# Side-chain swaps in a minibinder against an HPr-like phosphocarrier protein

The target was the catabolite repression HPr-like protein/phosphocarrier protein from Salipaludibacillus, with the sequence: MEKKLMFCIPKGGFTVRESLEFVNFNSSFECEVSVVKNNRTINAKSILGTLSLLSTSKSGEELMIHLNGEDAEYASQQIARFIDKKITKANSKLDFSKPVESWL

The starting design was a 70-residue minibinder: NNEDEEEADEDERRLRRFIRKALEAYLKIEKKLEEAKEKGDESAEEIRKELKKVEEKYDKRIYEMAKALN

In silico complex, binder last:
Amino acid sequence: MEKKLMFCIPKGGFTVRESLEFVNFNSSFECEVSVVKNNRTINAKSILGTLSLLSTSKSGEELMIHLNGEDAEYASQQIARFIDKKITKANSKLDFSKPVESWL
Amino acid sequence: NNEDEEEADEDERRLRRFIRKALEAYLKIEKKLEEAKEKGDESAEEIRKELKKVEEKYDKRIYEMAKALN
Repeated sequence: MEKKLMFCIPKGGFTVRESLEFVNFNSSFECEVSVVKNNRTINAKSILGTLSLLSTSKSGEELMIHLNGEDAEYASQQIARFIDKKITKANSKLDFSKPVESWL
Repeated sequence: NNEDEEEADEDERRLRRFIRKALEAYLKIEKKLEEAKEKGDESAEEIRKELKKVEEKYDKRIYEMAKALN
């Protein structure tokens, strides 16, 4: 079973801790979990591979997560929820910081 | 005071620096792999296996360092 989902890198990107949490979460599934960007496909269960991709990705870039295995549908739902929580949290940080007053 | 937050930040910075060094090693091997592919060199398969071993080795070390942060 094959599933694909898209996500955008939030402003500020992922921290090292968030990236480790993401990889650890991906590792809990039996299916293969890959991140795809510009013809590069990396194993999203590998810390080094995932960080190599995330470290060269800018906020606002879209990445695809590719899932292949028997639990792919379940994993796609869980990973989408995981990513959505991280993106929502990043947007909330804009509400708490005072960078809104831009230099005029 | 912020000593506990500063220690956690410093430990995370040390982990990030180690990851940067690991990424440099990874990318060097990946460049060798690309060169072998362009030449049609049979060594490309061996280089790909080397890349996977390096990836697995560094992943283990990174996990160990991350666990030590807790």

The starting binder laid two helices across a largely hydrophobic site. From helix 1, L15, I19, A22, L23 and Y26 together covered target V16, L48, L51 and S52. From helix 2, Y58 and I62 rested on target L48 and I47, respectively, while E55 and D59 hydrogen-bonded to target S46. All structures and binding outcomes described here were computed, not measured.

## Trial 1: D59M

Binder D59, on helix 2, hydrogen-bonded to target S46 and to the backbone of target I47 and L48. The predicted affinity conferred by D59M trailed that of the starting design, which remained the current lead. The variant could not be placed reliably, probably because methionine cannot reproduce the hydrogen bonds of a carboxylate.

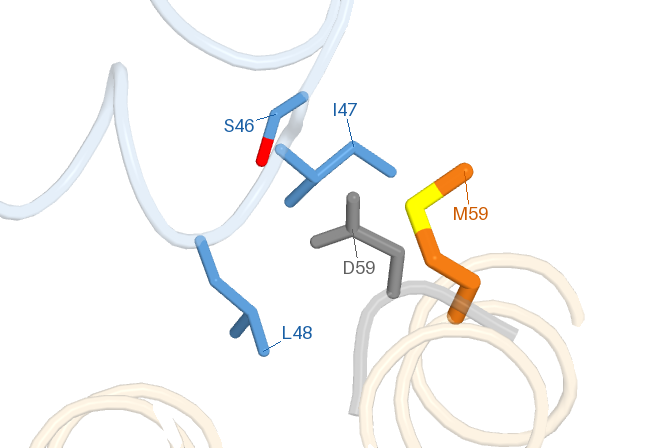
Binder swap D59M, with the old side chain in gray, the new one in orange and target S46, I47 and L48 in blue. Only one of the repeated predictions is pictured each time, with dashes for its possible hydrogen bonds; a bond that most other predictions lack is treated as absent in the text.

## Trial 2: E12Q, Y26I and Y63W

Binder E12 had no steady partner, Y26 lay against target L48, and Y63, on helix 2, grazed target I47. Together, E12Q, Y26I and Y63W produced a loss in predicted affinity and were dropped. No dependable binding geometry emerged. Isoleucine may have covered target L48 poorly, or tryptophan may have been too bulky, but the effects could not be separated.

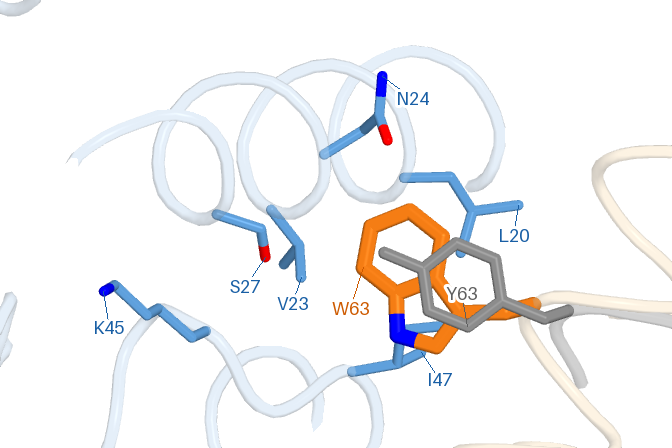
Binder swap Y63W near target L20, V23, N24, S27, K45 and I47.

## Trial 3: L23I

Binder L23, on helix 1, touched target L48, L51 and S52. With L23I, predicted affinity was higher than for the current lead, and the swap was carried forward. I23 retained target L51 and S52 but gave up L48. The contacts alone did not explain the gain, although earlier branching of the side chain may have let the helix settle more comfortably.

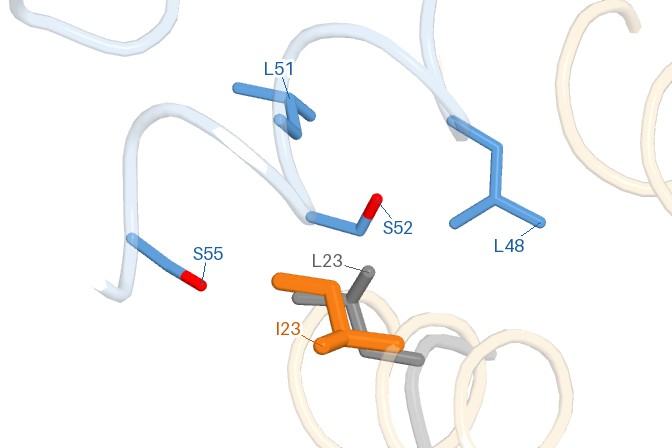
Binder swap L23I beside target L48, L51, S52 and S55.

## Trial 4: Y26H, K37Q and Y63E

Binder Y26 now covered target L48, G49 and S52, K37 had no steady partner, and Y63 skimmed target I47. The predicted outcome for Y26H, K37Q and Y63E was a gain over the current lead, and all three were kept.

H26 preserved the tyrosine's contacts and added a hydrogen bond to target S52, while E63 settled against target I47. Binder I23 also reached target S55, and binder L27 met target T56. Smaller side chains may have allowed a closer approach, but no single swap could be credited.

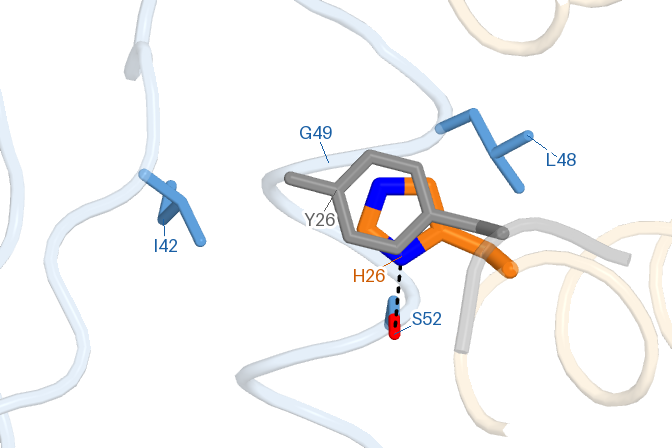
Binder swap Y26H beside target I42, L48, G49 and S52.

## Trial 5: L27N and E55Y

Binder L27 rested on target T56, while E55, on helix 2, now only brushed target S46, L48 and G49. The L27N and E55Y form was predicted to grip the target far less tightly than the current lead and was discarded. Its placement was uncertain. Asparagine may have sacrificed nonpolar packing, or tyrosine may have crowded the region around target S46.

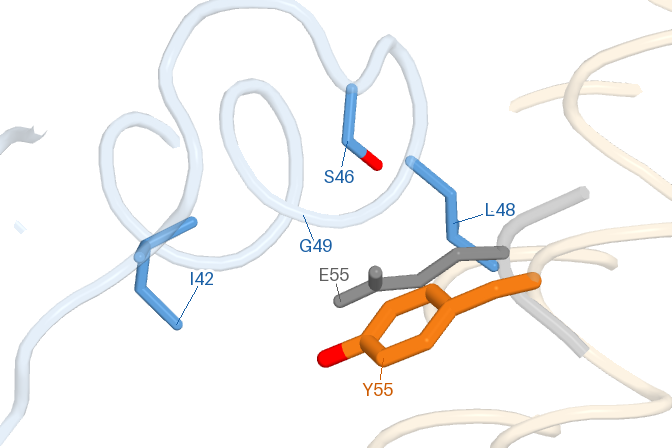
Binder swap E55Y near target I42, S46, L48 and G49.

## Trial 6: R16P

Binder R16, on helix 1, made glancing contact with target W103. The predicted affinity conferred by R16P fell below that of the current lead, which was retained. P16 found no steady partner, and the binder shifted on the target. Proline lacks a backbone amide hydrogen and probably disturbed the helix near its binding face.

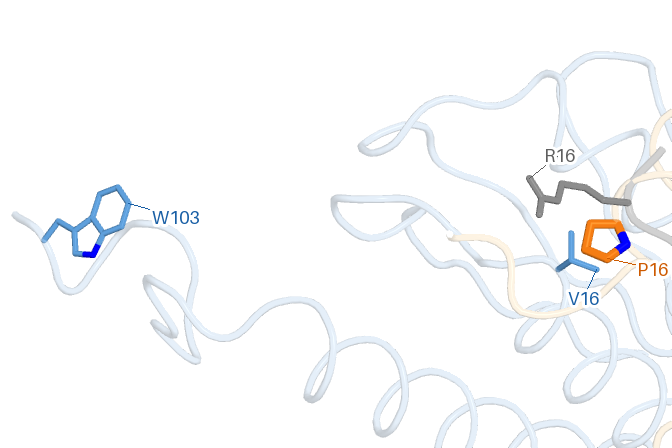
Binder swap R16P near target V16 and W103.

## Trial 7: K39N

Binder K39, late in helix 1, had no lasting contact with the target. K39N left predicted affinity about level with the current lead and was not adopted. Asparagine was equally unengaged, suggesting that the charge here mattered little.

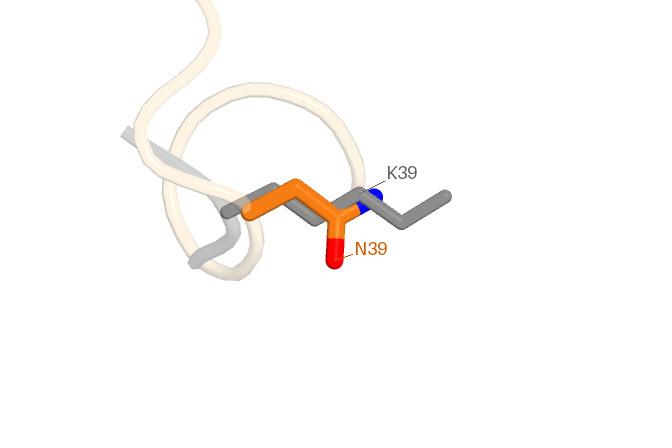
Binder swap K39N, with no target residue close enough to draw.

## Trial 8: E12P and E34L

Neither E12 nor E34, both on binder helix 1, steadily touched the target. With E12P and E34L, predicted affinity was higher, and the variant became the current lead.

P12 remained unengaged, but L34 met target N39, and binder E30 came to lie against target R40, forming a salt bridge. Leucine may have helped seat this end of the helix, although neither swap was tested alone. Proline was perhaps tolerated at position 12 because it lay farther from the central contacts than position 16.

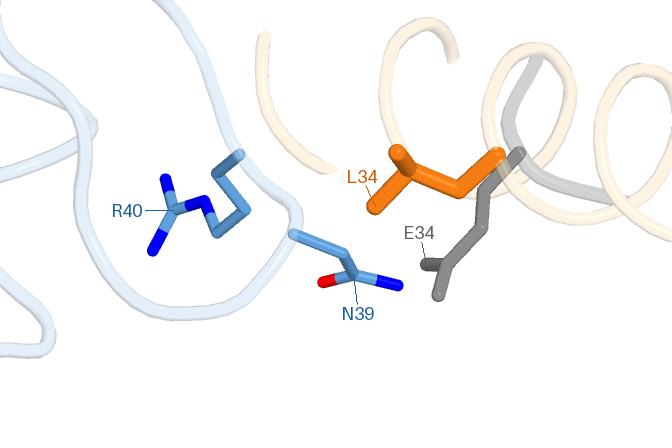
Binder swap E34L beside target N39 and R40.

## Trial 9: I19Y, E30L and D59N

Binder I19 touched target L51, E30 paired with target R40, and D59 hydrogen-bonded to target S46 and the adjoining backbone. Against the current lead, the predicted outcome for I19Y, E30L and D59N was a large loss, and none was kept.

No reliable complex was obtained, and each swap offered a plausible cause. Tyrosine added bulk at a hydrophobic contact, leucine could not form the salt bridge, and neutral asparagine generally accepts hydrogen bonds less strongly than aspartate.

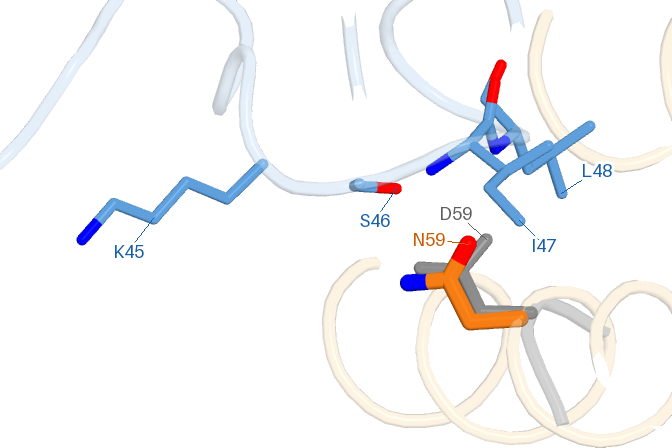
Binder swap D59N beside target K45, S46, I47 and L48.

## Trial 10: K39N

Binder K39 still lacked a steady partner when K39N was tried in the updated design. This form was predicted to grip the target about as tightly as the current lead, which stayed in place. Asparagine again made no lasting contact, consistent with a position outside the interface.

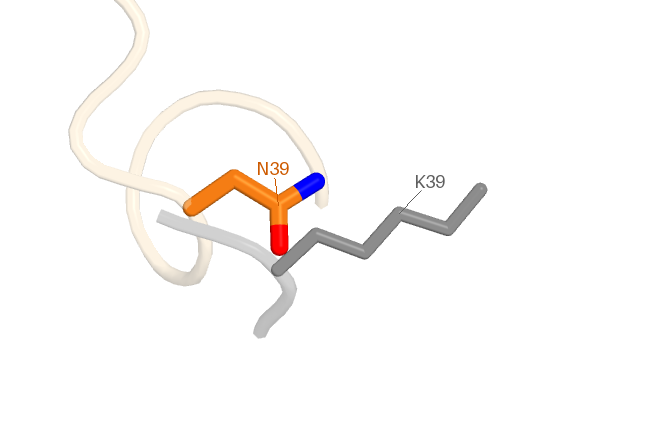
Binder swap K39N, with no target residue within drawing range.

## Trial 11: I23F

Binder I23 nestled against target L51, S52 and S55. The predicted affinity conferred by I23F trailed that of the current lead by a wide margin, and the swap was rejected.

F23 kept target S52 and reached L104, but lost L51 and S55. Binder H26 no longer packed against target G49 and S52, and binder L27 left target T56. A new contact between binder L69 and target L94 did not compensate. The ring was probably too large for this position and displaced its neighbours from the target.

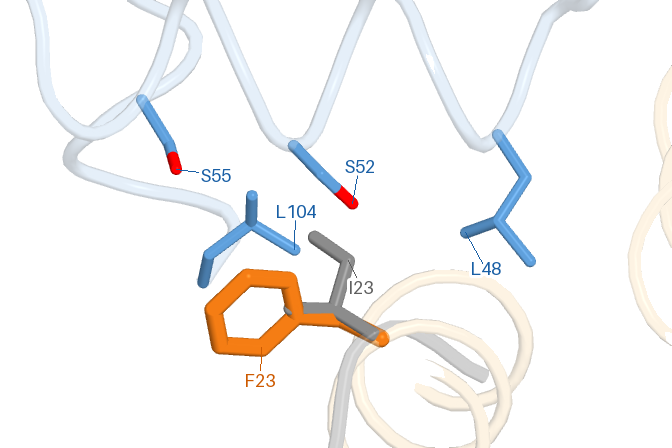
Binder swap I23F among target L48, S52, S55 and L104.

## Trial 12: N1S, P12I and K39N

Binder N1, in the terminal loop, and P12 and K39, on helix 1, all lacked steady partners. N1S, P12I and K39N brought a gain in predicted affinity, and all three entered the current lead.

Only I12 made a new contact, against target F96. Isoleucine suits an aromatic partner and restores the backbone amide hydrogen that proline lacks. Since K39N alone had been neutral, P12I was the likeliest contributor, although it was not isolated.

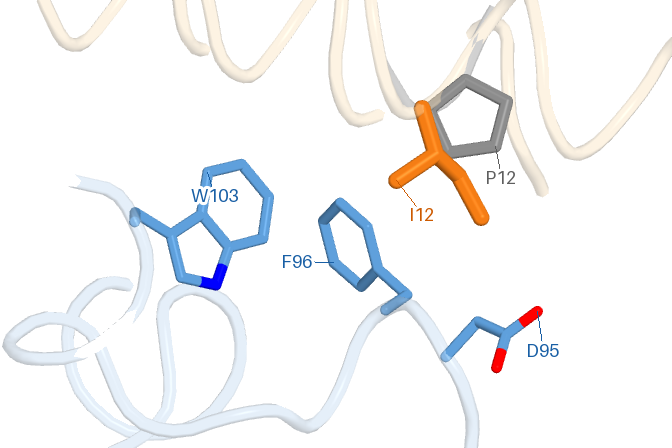
Binder swap P12I near target D95, F96 and W103.

## Trial 13: F18L, E45K and K60P

Binder F18, on helix 1, and E45 and K60, on helix 2, had no persistent target contacts. The predicted outcome for F18L, E45K and K60P was essentially a tie, leaving the current lead unchanged. The new side chains were also unengaged. Binder L34 regained a lapsed contact with target N39, and binder V54 met target L48, without evident net benefit.

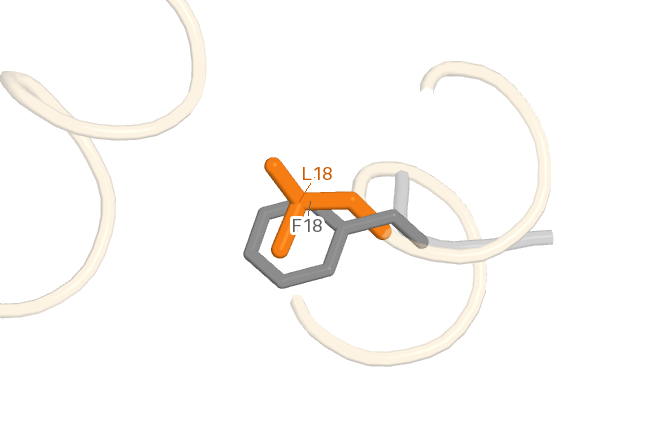
Binder swap F18L, with no target residue near enough to show.

## Trial 14: A22Y, H26F and D59I

Binder A22 and H26 both touched target L48, with H26 also covering target G49 and hydrogen-bonding to S52. Binder D59 held the target's S46 to L48 segment. With A22Y, H26F and D59I, predicted affinity was far lower than for the current lead, and the variant was set aside.

Its position on the target was unresolved. Phenylalanine and isoleucine could not supply the former hydrogen bonds, and tyrosine may not have fitted where alanine had sat.

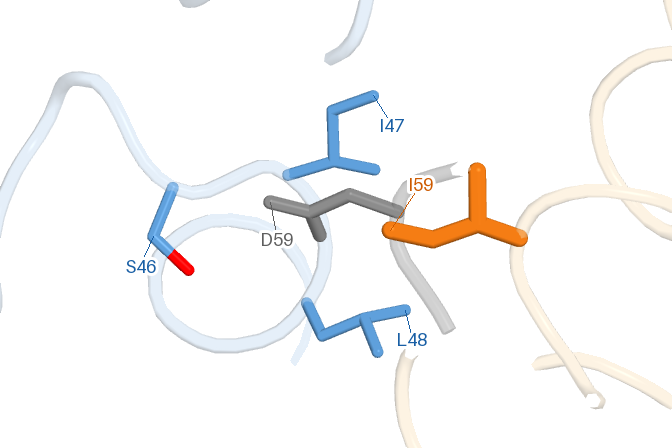
Binder swap D59I beside target S46, I47 and L48.

## Trial 15: A8L

Binder A8, early in helix 1, had no steady partner. The A8L form was predicted to hold the target about as tightly as the current lead and was not retained. Leucine gained no lasting contact, so its extra hydrophobic surface apparently went unused.

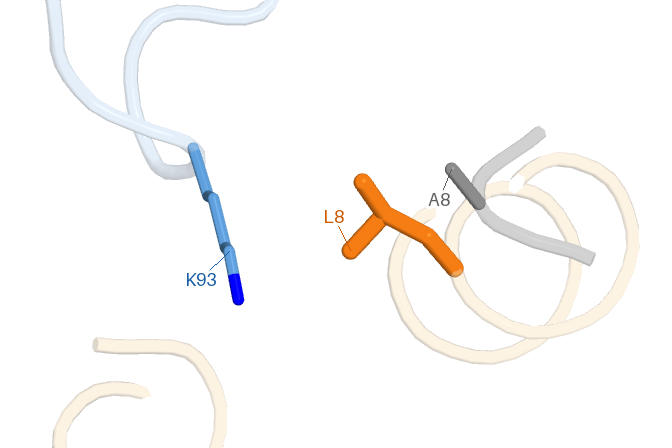
Binder swap A8L near target K93.

## Trial 16: D9E, L15F and H26Y

Binder D9 was unengaged, L15 touched target F96, and H26 covered target L48, G49 and S52. The predicted affinity conferred by D9E, L15F and H26Y roughly equalled that of the current lead, which was kept.

E9 remained unengaged, and F15 preserved the contact with target F96. Y26 retained the histidine's packing and added target I42, but lost the hydrogen bond to target S52. These effects may have offset one another, and histidine did not appear indispensable.

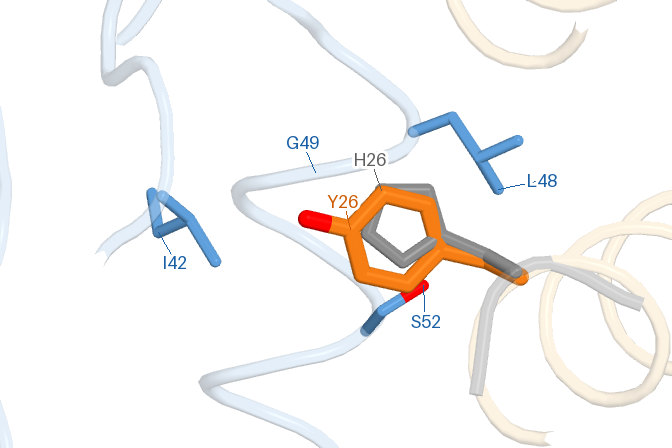
Binder swap H26Y beside target I42, L48, G49 and S52.

## The final design and what the target favors

The best design came from trial 12 and had far higher predicted affinity than the start, with a confidently modelled interface. Relative to the start, it carried N1S, E12I, L23I, Y26H, E34L, K37Q, K39N and Y63E.

Its sequence was: SNEDEEEADEDIRRLRRFIRKAIEAHLKIEKKLLEAQENGDESAEEIRKELKKVEEKYDKRIEEMAKALN

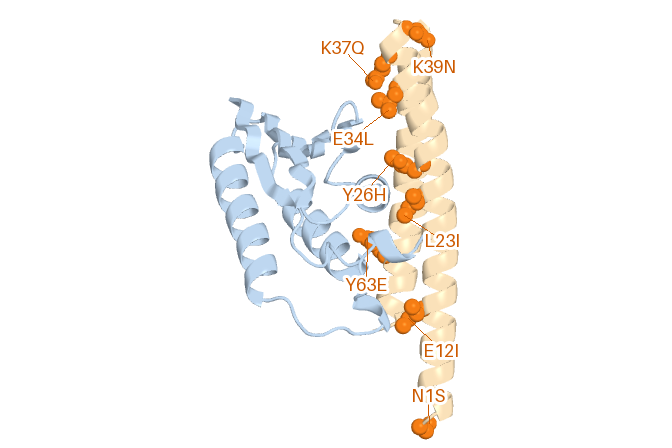
The final complex, with the target in pale blue, the binder in pale orange and side chains that differ from the start as orange spheres.

The predictions favored a polar anchor beside closely fitted hydrophobic packing. Aspartate at binder position 59 engaged target S46 and the backbone of I47 and L48, and every variant that replaced it fared worse. Binder A22 and Y58 covered target L48, binder I62 and E63 covered target I47, and binder I19 and I23 covered target L51. Position 23 did best with isoleucine, while position 26 accommodated the polar rings of histidine and tyrosine.

At the edges, the favored design placed hydrophobic residues at binder positions 12 and 15 against target F96, leucine at 27 against target T56, and glutamate at 30 opposite target R40. Binder R16 and R20 rested on target W103 and L104, respectively.

The predictions argued most directly against methionine at binder position 59, phenylalanine at 23 and proline at 16. Tyrosine at 19, 22 or 55, and replacement of L27 or E30, were also suspect, although each was tested only alongside other swaps.